# Fitting a minibinder to a phosphoribulokinase/uridine kinase domain

The surface this binder covers consists of an exposed β-strand edge, a neighbouring helix, the hydrophobic side chains between them and a flanking tryptophan. It belongs to a phosphoribulokinase/uridine kinase domain-containing protein from Bacillota. All structures and binding effects described here are computed predictions, not measurements.

Target sequence, possibly one domain of the protein: MKTCYVIGIAGGTAGGKSAFCEQLAEFLGKQGLKVIDIHMDDYFKPETERPVSKSLVSGKEYIDDNHPDTMDLKSVYSDLLIHMDSGGYDVILIEGLLTLWEKNIFDMLDLKLYVDCPADERIIRRLRRNMSWGKSFEEIAEVYLELVRYRHNEYVEPTKWKADFIINGMAATEKAVIGIGHIVRGELAGGEQIDSNCHL

Starting binder: LLDYDPDKDINLYLNSPADAGPDTPKTVIGLALTENGPRFELAQTGGPTITVDRPDMSEEEAFDILDDLLQEVKAARAQ

In silico complex, binder last:
């Protein structure tokens, strides 16, 4: 018998994956489920341990925050296992760029979601967000054009096709949240189905 | 291609191996929850799109269909 249900949520930077994760967690919690979310953005390695890469465009060096080696993925996996073993949760949400890329995490997922959003929309959203953190337009745009888009195309976008469901990240996500929440509730109850004539 | 369809709320990806790339032929069922009921679209790379409007079907029934199909796909992948 499964003790908890693990959902992976991936997608590009600023593409809506964090908002979807938050909305889904809230929906499931209102249904009476015990839910915890793990966000990969909380697991950046210290800056001195992050990879530095040369841009293929200019040859200039940048801290490569979108390379898999910038994340402490071992700690993400370890925390996932701790929560699974705790008995405290019905659902674990794990959200991040690399959720469908990292094999050890991927193999633990019961449901695999990718929040899809076109690059032009994501770039604009990323500019607004990162400028609100105090970075200049020039800093954000430069690193994006020099490295970030290539890391996305190499490590993130291809994982869309590993997903069970692809969620529209441009549209209002309310119906998708309700739909995924319904499916999750049904799968959790599936081993406890009351109707003996329910065939799958 | 069916990489992204803004008219669908949820797309079930039927034929994905775990390591499939963007060049792999794709089969997708898209679900749109329209004011006139659920609409399913079955599409595959290079093929026609088949649209099924279900005006008498509830949203919950549409989600149950997607879940049933997902479980069948997962069972086939495990073989």
């Amino acid at each position: 018998m499964k003790t908890c249900y693990v959902i992976g949520i991936a997608g590009g930077t600023a593409g809506g994956k964090s908002a979807f994760c938050e909305q889904l967690a809230e929906f499931l919690g209102k249904q009476g489920l015990k839910v915890i979310d793990i966000h990969m953005d909380d697991y950046f390695k210290p800056e001195t341990e992050r990879p530095v890469s040369k841009s293929l465009v200019s040859g200039k060096e940048y801290i490569d925050d979108n390379h898999p080696d910038t994340m402490d993925l071992k700690s993400v996996y370890s925390d996932l296992l701790i929560h699974m073993d705790s008995g405290g949760y019905d659902v674990i949400l794990i959200e991040g760029l690399l959720t469908l890329w990292e094999k050890n995490i991927f193999d633990m997922l019961d449901l695999k979601l990718y929040v899809d959003c076109p690059a032009d929309e994501r770039i604009i959203r990323r500019l607004r967000r990162n400028m609100s953190w105090g970075k200049s337009f020039e800093e954000i745009a430069e690193v994006y054009l020099e490295l970030v888009r290539y890391r996305h195309n190499e490590y993130v976008e291809p994982t869309k096709w590993k997903a069970d469901f692809i969620i529209n990240g441009m549209a209002a996500t309310e119906k998708a949240v309700i739909g995924i929440g319904h499916i999750v509730r049904g799968e959790l109850a599936g081993g406890e189905q009351i109707d003996s004539n329910c065939h799958l | 291609l069916l990489d992204y369809d803004p008219d669908k709320d949820i797309n079930l990806y039927l034929n994905s191996p775990a390591d499939a790339g963007p060049d792999t032929p794709k089969t997708v069922i898209g679900l749109a929850l329209t004011e006139n009921g659920p609409r399913f679209e079955l599409a595959q790379t290079g093929g026609p799109t088949i649209t099924v409007d279900r005006p008498d079907m509830s949203e919950e029934e549409a989600f149950d269909i997607l879940d049933d199909l997902l479980q069948e796909v997962k069972a086939a992948r495990a073989q």

The binder has 79 residues, so every residue numbered above 100 is the target's. Initially, the binder's first strand pairs with target Asp164 and Ile166, while its helix lies along the target helix from Lys175 to Glu187. Each round makes substitutions in the incumbent, the best design so far, and only improvements carry forward.

## Round 1: Asn11Trp

Is this binder improved by Asn11Trp?

Result: It appears not; predicted binding is about the same. Trp11, in the first strand, keeps asparagine's backbone hydrogen bond to Ile166 and adds side-chain packing there. However, the binder shifts, and its Phe63 exchanges Ile178 and His182 for Ile183. Gains and losses may cancel.

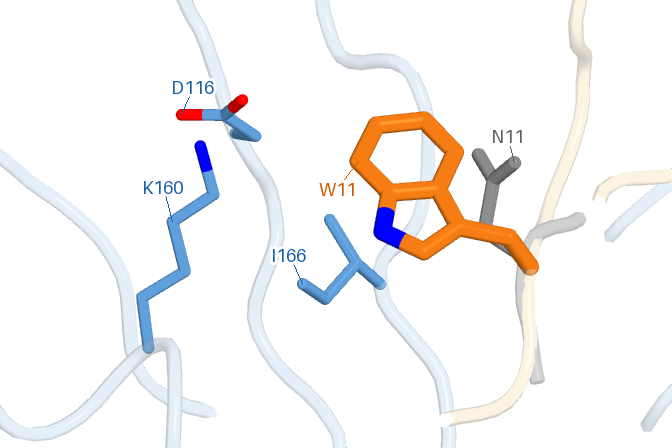
Asn11Trp near target Asp116, Lys160 and Ile166, with the old side chain gray, the new one orange and target residues blue. The close-ups each come from a single predicted structure, whose polar contacts are dashed; the description keeps to bonds found in a majority of the models.

## Round 2: Ala18Gly

Does Ala18Gly strengthen or weaken the complex?

Result: It is predicted to weaken it. Loop residue Ala18 has no stable target contact, and glycine only grazes Trp161 and Lys162. The binder moves, gaining some strand contacts but losing the hydrogen bonds from its Pro6 and Lys8 backbones to Asn168. Glycine's flexibility may encourage this rearrangement.

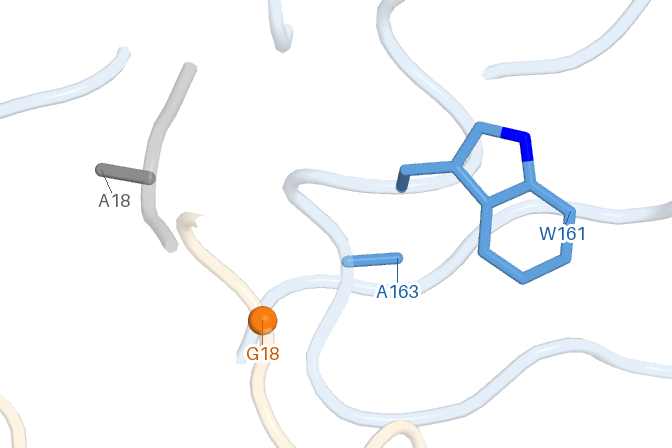
Ala18Gly near target Trp161 and Ala163, with the old binder overlaid on the new pose.

## Round 3: Pro6Thr and Ala20Leu

What effect do Pro6Thr and Ala20Leu have on binding?

Result: Neutral; modelled binding is essentially unaltered. Thr6 retains the backbone bond to Asn168 and reaches Met170, while Leu20 rests against Trp161, which alanine only brushed. Binder Tyr4 loses Met170, so these loop substitutions seem partly to redistribute contacts.

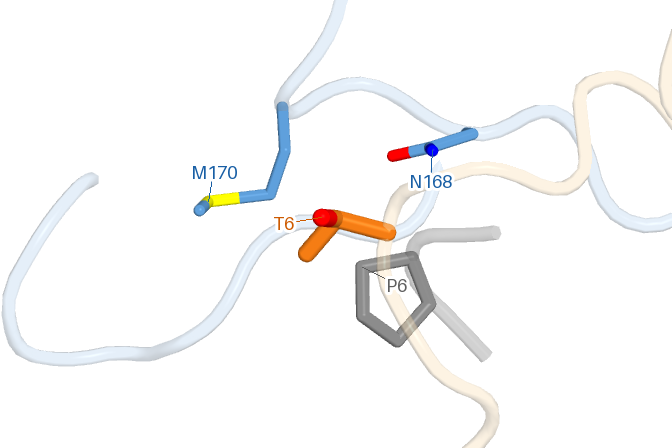
Pro6Thr with target Asn168 and Met170.

## Round 4: Asp64Tyr and Lys74Arg

Would swapping the incumbent for the Asp64Tyr, Lys74Arg variant improve our hit?

Result: No, a predicted setback. In the binder's helix, Asp64 packs against and hydrogen-bonds to His182, which tyrosine hardly reaches. Arg74 keeps lysine's bond to the Asp110 backbone and adds salt bridges to Asp164 and Glu187. Losing the His182 bond may outweigh these, though this round cannot separate the substitutions.

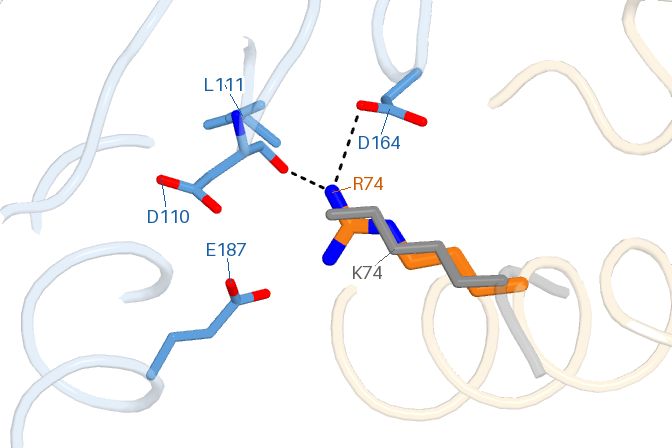
Lys74Arg with target Asp110, Leu111, Asp164 and Glu187.

## Round 5: Asn11Tyr and Thr49Val

Is the binder improved by Asn11Tyr with Thr49Val?

Result: It appears not; predicted binding worsens. Position 11 loses its backbone bond to Ile166 and merely skims the target strand. Loop position 49 has no lasting target contact in either form. Poorer strand pairing is a plausible cause, but either substitution could be responsible.

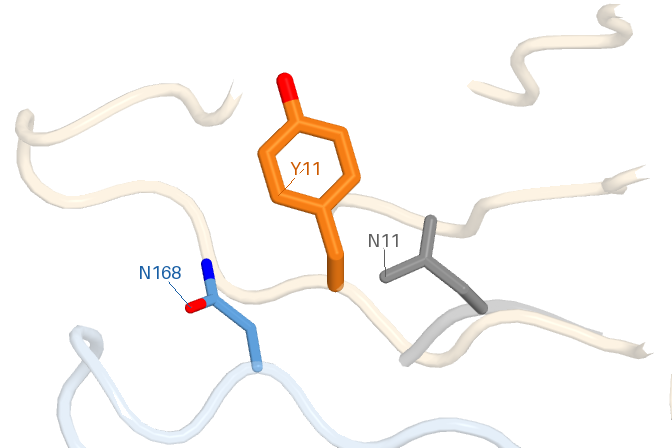
Asn11Tyr near target Asn168, with the old binder overlaid on the new pose.

## Round 6: Leu70Phe

Does Leu70Phe strengthen or weaken the complex?

Result: It strengthens the modelled complex and enters the incumbent. Leu70, in the helix, lies against Asp164 and Phe165. The larger ring also reaches Leu111 and Ile183, probably filling this hydrophobic patch more fully. The binder also repositions, with Ile10 replacing Pro6 and Lys8 as a backbone partner for Asn168, so the benefit may not be purely local.

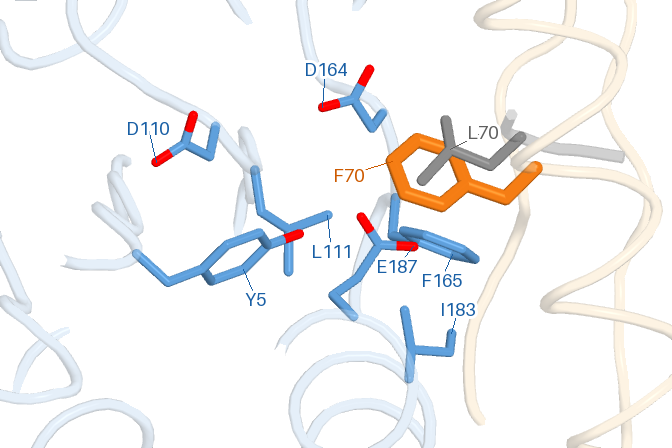
Leu70Phe among target residues including Leu111, Asp164, Phe165 and Ile183.

## Round 7: Arg77Asn

How would you characterise the effect of Arg77Asn?

Result: Unfavourable; predicted binding suffers. Arg77, near the helix's end, forms a salt bridge with Asp164 despite sitting near the positive Lys112. Short, neutral asparagine makes no persistent contact, and the binder shifts. The bridge seems worth more than relief from that repulsion.

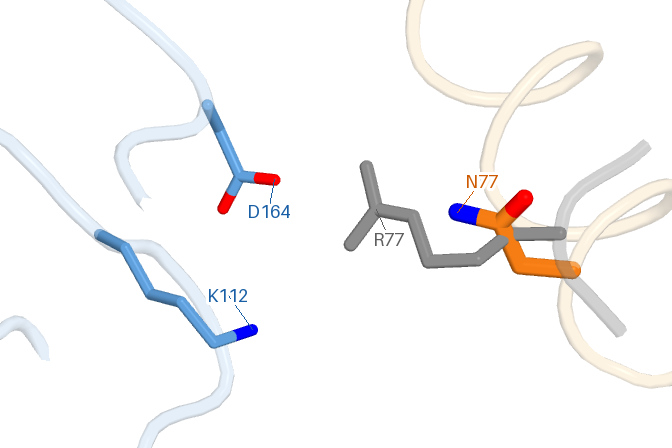
Arg77Asn with target Lys112 and Asp164.

## Round 8: Leu1Ile and Phe63His

Would adopting Leu1Ile and Phe63His improve our hit?

Result: No, it is predicted to be a lateral change. At the binder's N-terminus, isoleucine loses leucine's contact with Trp161. In the helix, His63 covers Ile178, Gly179 and His182 just as phenylalanine does, suggesting that a more polar ring also fits there.

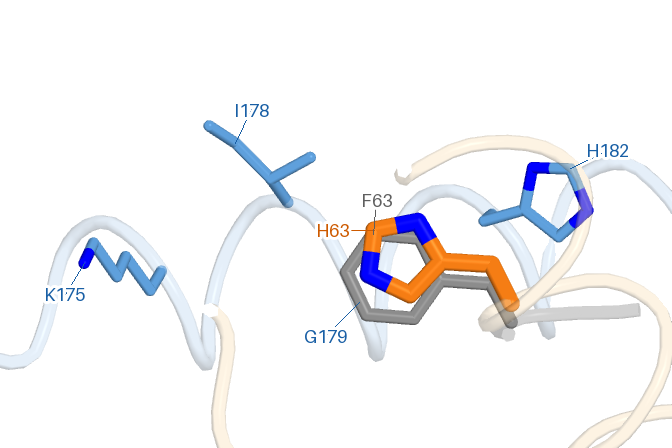
Phe63His with target Lys175, Ile178, Gly179 and His182.

## Round 9: Tyr13Asn and Asp67Phe

Is the binder improved by Tyr13Asn with Asp67Phe?

Result: It appears so; predicted binding improves, and both join Phe70 in the incumbent. Tyr13 pairs with and leans on Ile166, whereas Asn13 pairs with Asp164 and hydrogen-bonds to the backbones of Trp161 and Ala163. The strand changes register, bringing binder Asp9 opposite Asn168.

In the helix, Asp67 touches Ile183 but holds a negative charge near Glu187. Phenylalanine removes that charge and covers Ile183, Gly186 and Glu187. Both changes look chemically helpful, and neither can take sole credit.

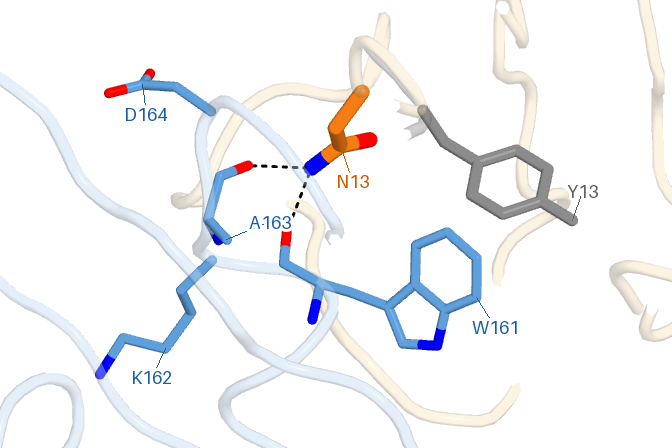
Tyr13Asn with target Trp161 through Asp164, the old binder overlaid on the new pose.

## Round 10: Asp9Gln

Does Asp9Gln strengthen or weaken the complex?

Result: It is predicted to strengthen it, and Gln9 is kept. This strand position preserves its backbone pairing with Asn168 and now also meets Lys175 and Ala176, while binder Ile10 gains Ile180. The longer side chain probably helps by spanning from the target's strand to its helix.

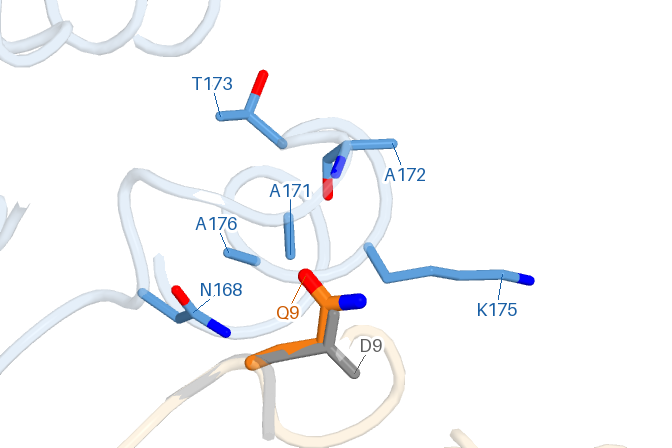
Asp9Gln with target residues including Asn168, Lys175 and Ala176.

## Round 11: Lys74Arg

What effect does Lys74Arg have on its own?

Result: Neutral; computed binding hardly changes. Either helix residue forms a salt bridge with Glu187, so arginine seems to add little. This points toward Asp64Tyr as the liability in round 4, although the incumbent has since changed.

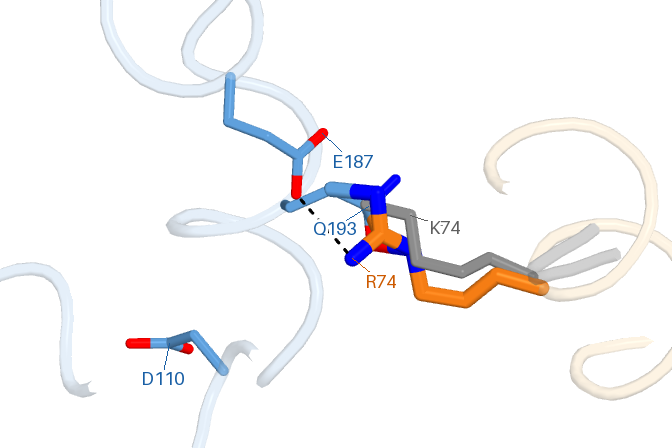
Lys74Arg with target Asp110, Glu187 and Gln193.

## Round 12: Pro6Asp

Would replacing the incumbent with the Pro6Asp variant improve our hit?

Result: No, the prediction is a sideways move. Proline and aspartate both make only glancing contact with Ala171, while binder Tyr4 trades Pro118 and Met170 for Asn168. The side chain at loop position 6 appears to matter little.

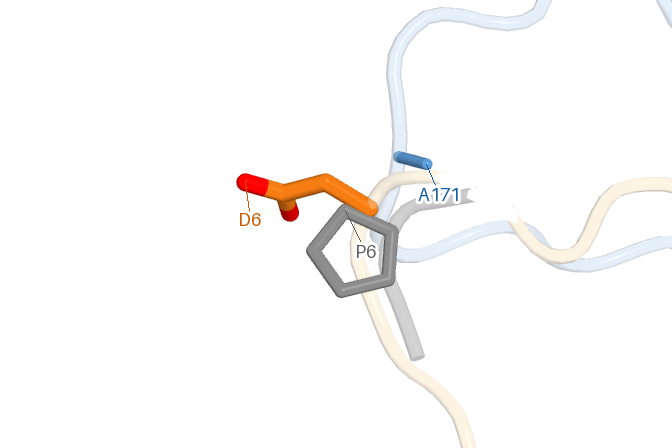
Pro6Asp beside target Ala171.

## Round 13: Asn11Tyr

Is the binder improved by Asn11Tyr alone?

Result: It appears not; predicted binding stays level. Tyrosine loses asparagine's side-chain hydrogen bond to Ile166 but, unlike in round 5, preserves the backbone pairing. Together with round 1, this suggests that the backbone matters more than the side chain here.

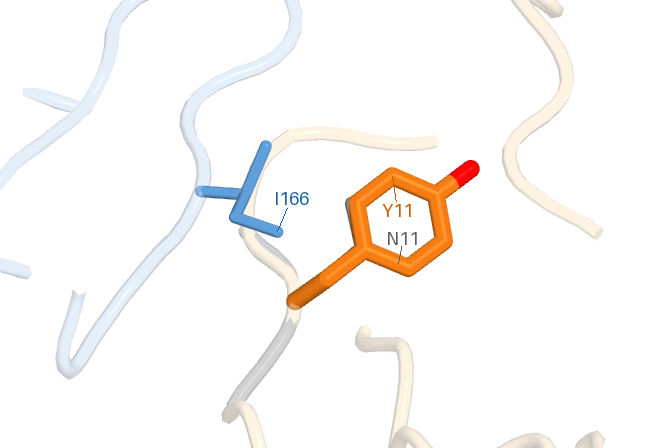
Asn11Tyr beside target Ile166.

## Round 14: Asn13Phe and Arg77Leu

Do Asn13Phe and Arg77Leu strengthen or weaken the complex?

Result: They weaken the modelled complex. Phe13 stays paired with Asp164 and lies against Trp161 and Ile166, but gives up asparagine's side-chain hydrogen bonds. Leu77 loses the Asp164 salt bridge, echoing round 7. Either polar loss, or both, may outweigh the added packing.

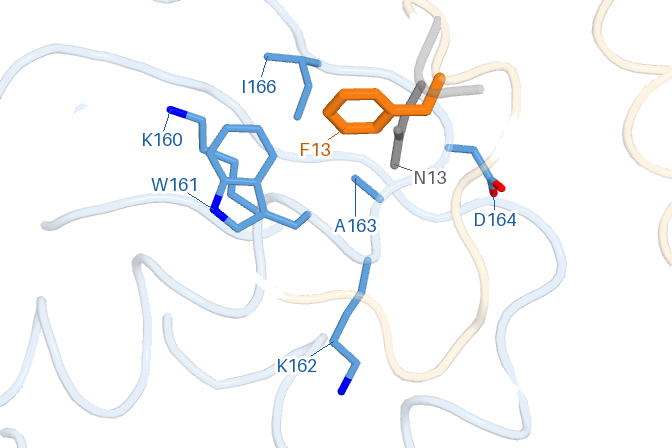
Asn13Phe with target residues including Trp161, Ala163, Asp164 and Ile166.

## Round 15: Phe70Leu

How would you characterise the effect of Phe70Leu?

Result: Neutral; predicted binding is much the same, so Phe70 stays. Leucine keeps Asp164 and Phe165 but loses Leu111, Ile183 and Glu187. That is surprising after round 6. Perhaps the substitutions adopted since, including Phe67 against Ile183, make this ring less necessary.

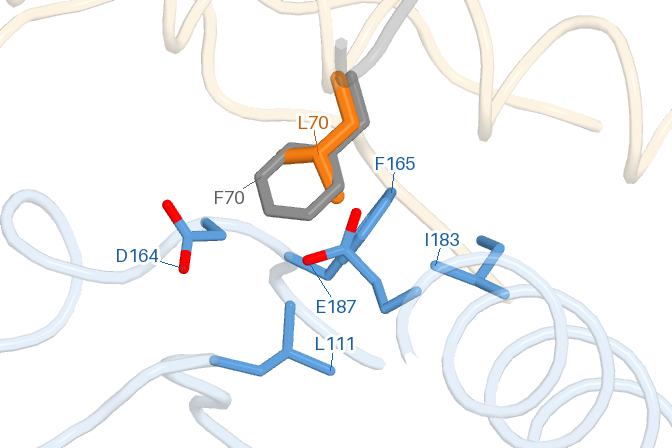
Phe70Leu with target Leu111, Asp164, Phe165, Ile183 and Glu187.

## Round 16: Leu33Phe

Would swapping the incumbent for the Leu33Phe variant improve our hit?

Result: No, it is a lateral change in predicted binding. From the binder's second strand, both side chains rest against Lys175. The ring finds no additional partner, which may explain why extra bulk brings no benefit.

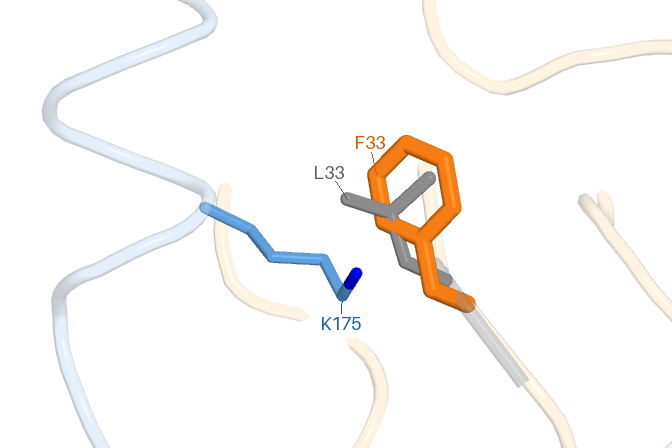
Leu33Phe beside target Lys175.

## Round 17: Glu60Tyr

Is the binder improved by Glu60Tyr?

Result: It appears not; expected binding is similar. Early in the helix, tyrosine keeps glutamate's contact with His182 and adds Ile178. Further along, binder Phe70 loses Ile183, possibly offsetting the gain.

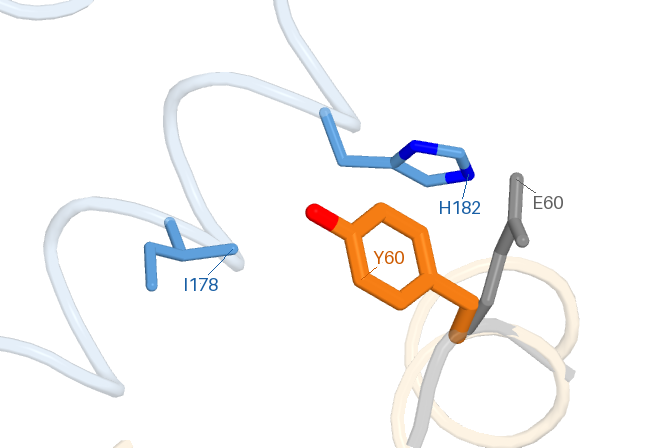
Glu60Tyr with target Ile178 and His182.

## Round 18: Ala20Gln and Leu66Asn

Do Ala20Gln and Leu66Asn strengthen or weaken the complex?

Result: They are predicted to do neither. Loop residue Ala20 sits against Trp161, which glutamine only brushes. Helix position 66 scarcely reaches Phe165 and Ile183 as either leucine or asparagine. Both positions seem peripheral to the current interface.

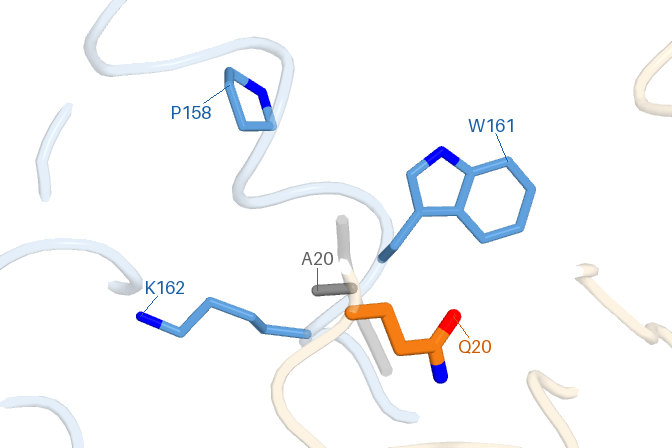
Ala20Gln with target Pro158, Trp161 and Lys162.

## What this target wants from a binder

The best design carries Asp9Gln, Tyr13Asn, Asp67Phe and Leu70Phe. Its predicted binding is far better than the starting binder's, and its interface is modelled with confidence.

Final binder: LLDYDPDKQINLNLNSPADAGPDTPKTVIGLALTENGPRFELAQTGGPTITVDRPDMSEEEAFDILFDLFQEVKAARAQ

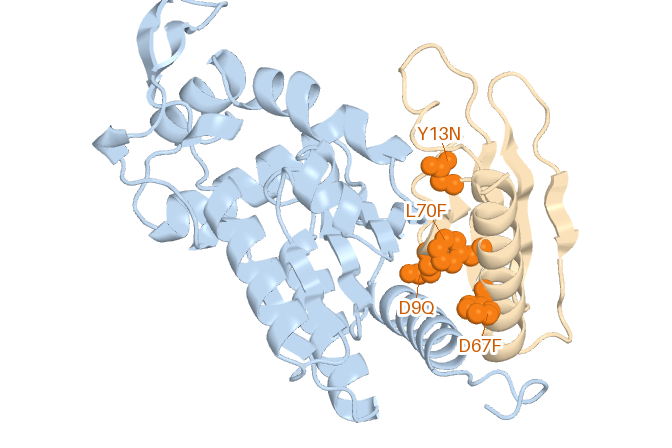
The final complex, with the target pale blue, the binder pale orange and side chains that differ from the start as orange spheres.

The predictions favour a binder strand whose backbone at positions 9, 11 and 13 pairs with target Asn168, Ile166 and Asp164. Glutamine at 9 extends the contact to the target helix, and asparagine at 13, adopted together with Phe67, bonds to exposed target backbone. Binder Ile10 and Leu12, never varied, supply hydrophobic packing around Phe165.

On the binder's helix, the favoured design has a ring at 63 over Gly179 and hydrophobic residues at 67 and 70 facing Ile183 and Phe165. Phenylalanine at 70 helps early, though leucine does about as well in the final setting. Polar partners border this patch: Asp64 for His182, lysine or arginine at 74 for Glu187, and Arg77 for Asp164.

The predictions argue against removing Arg77, disturbing the strand pairing or placing glycine at 18. Evidence from paired substitutions also cautions, less firmly, against tyrosine at 64 and a negative charge at 67. Larger aromatic side chains at 11, 33 and 60 bring no predicted gain, even where they add contact.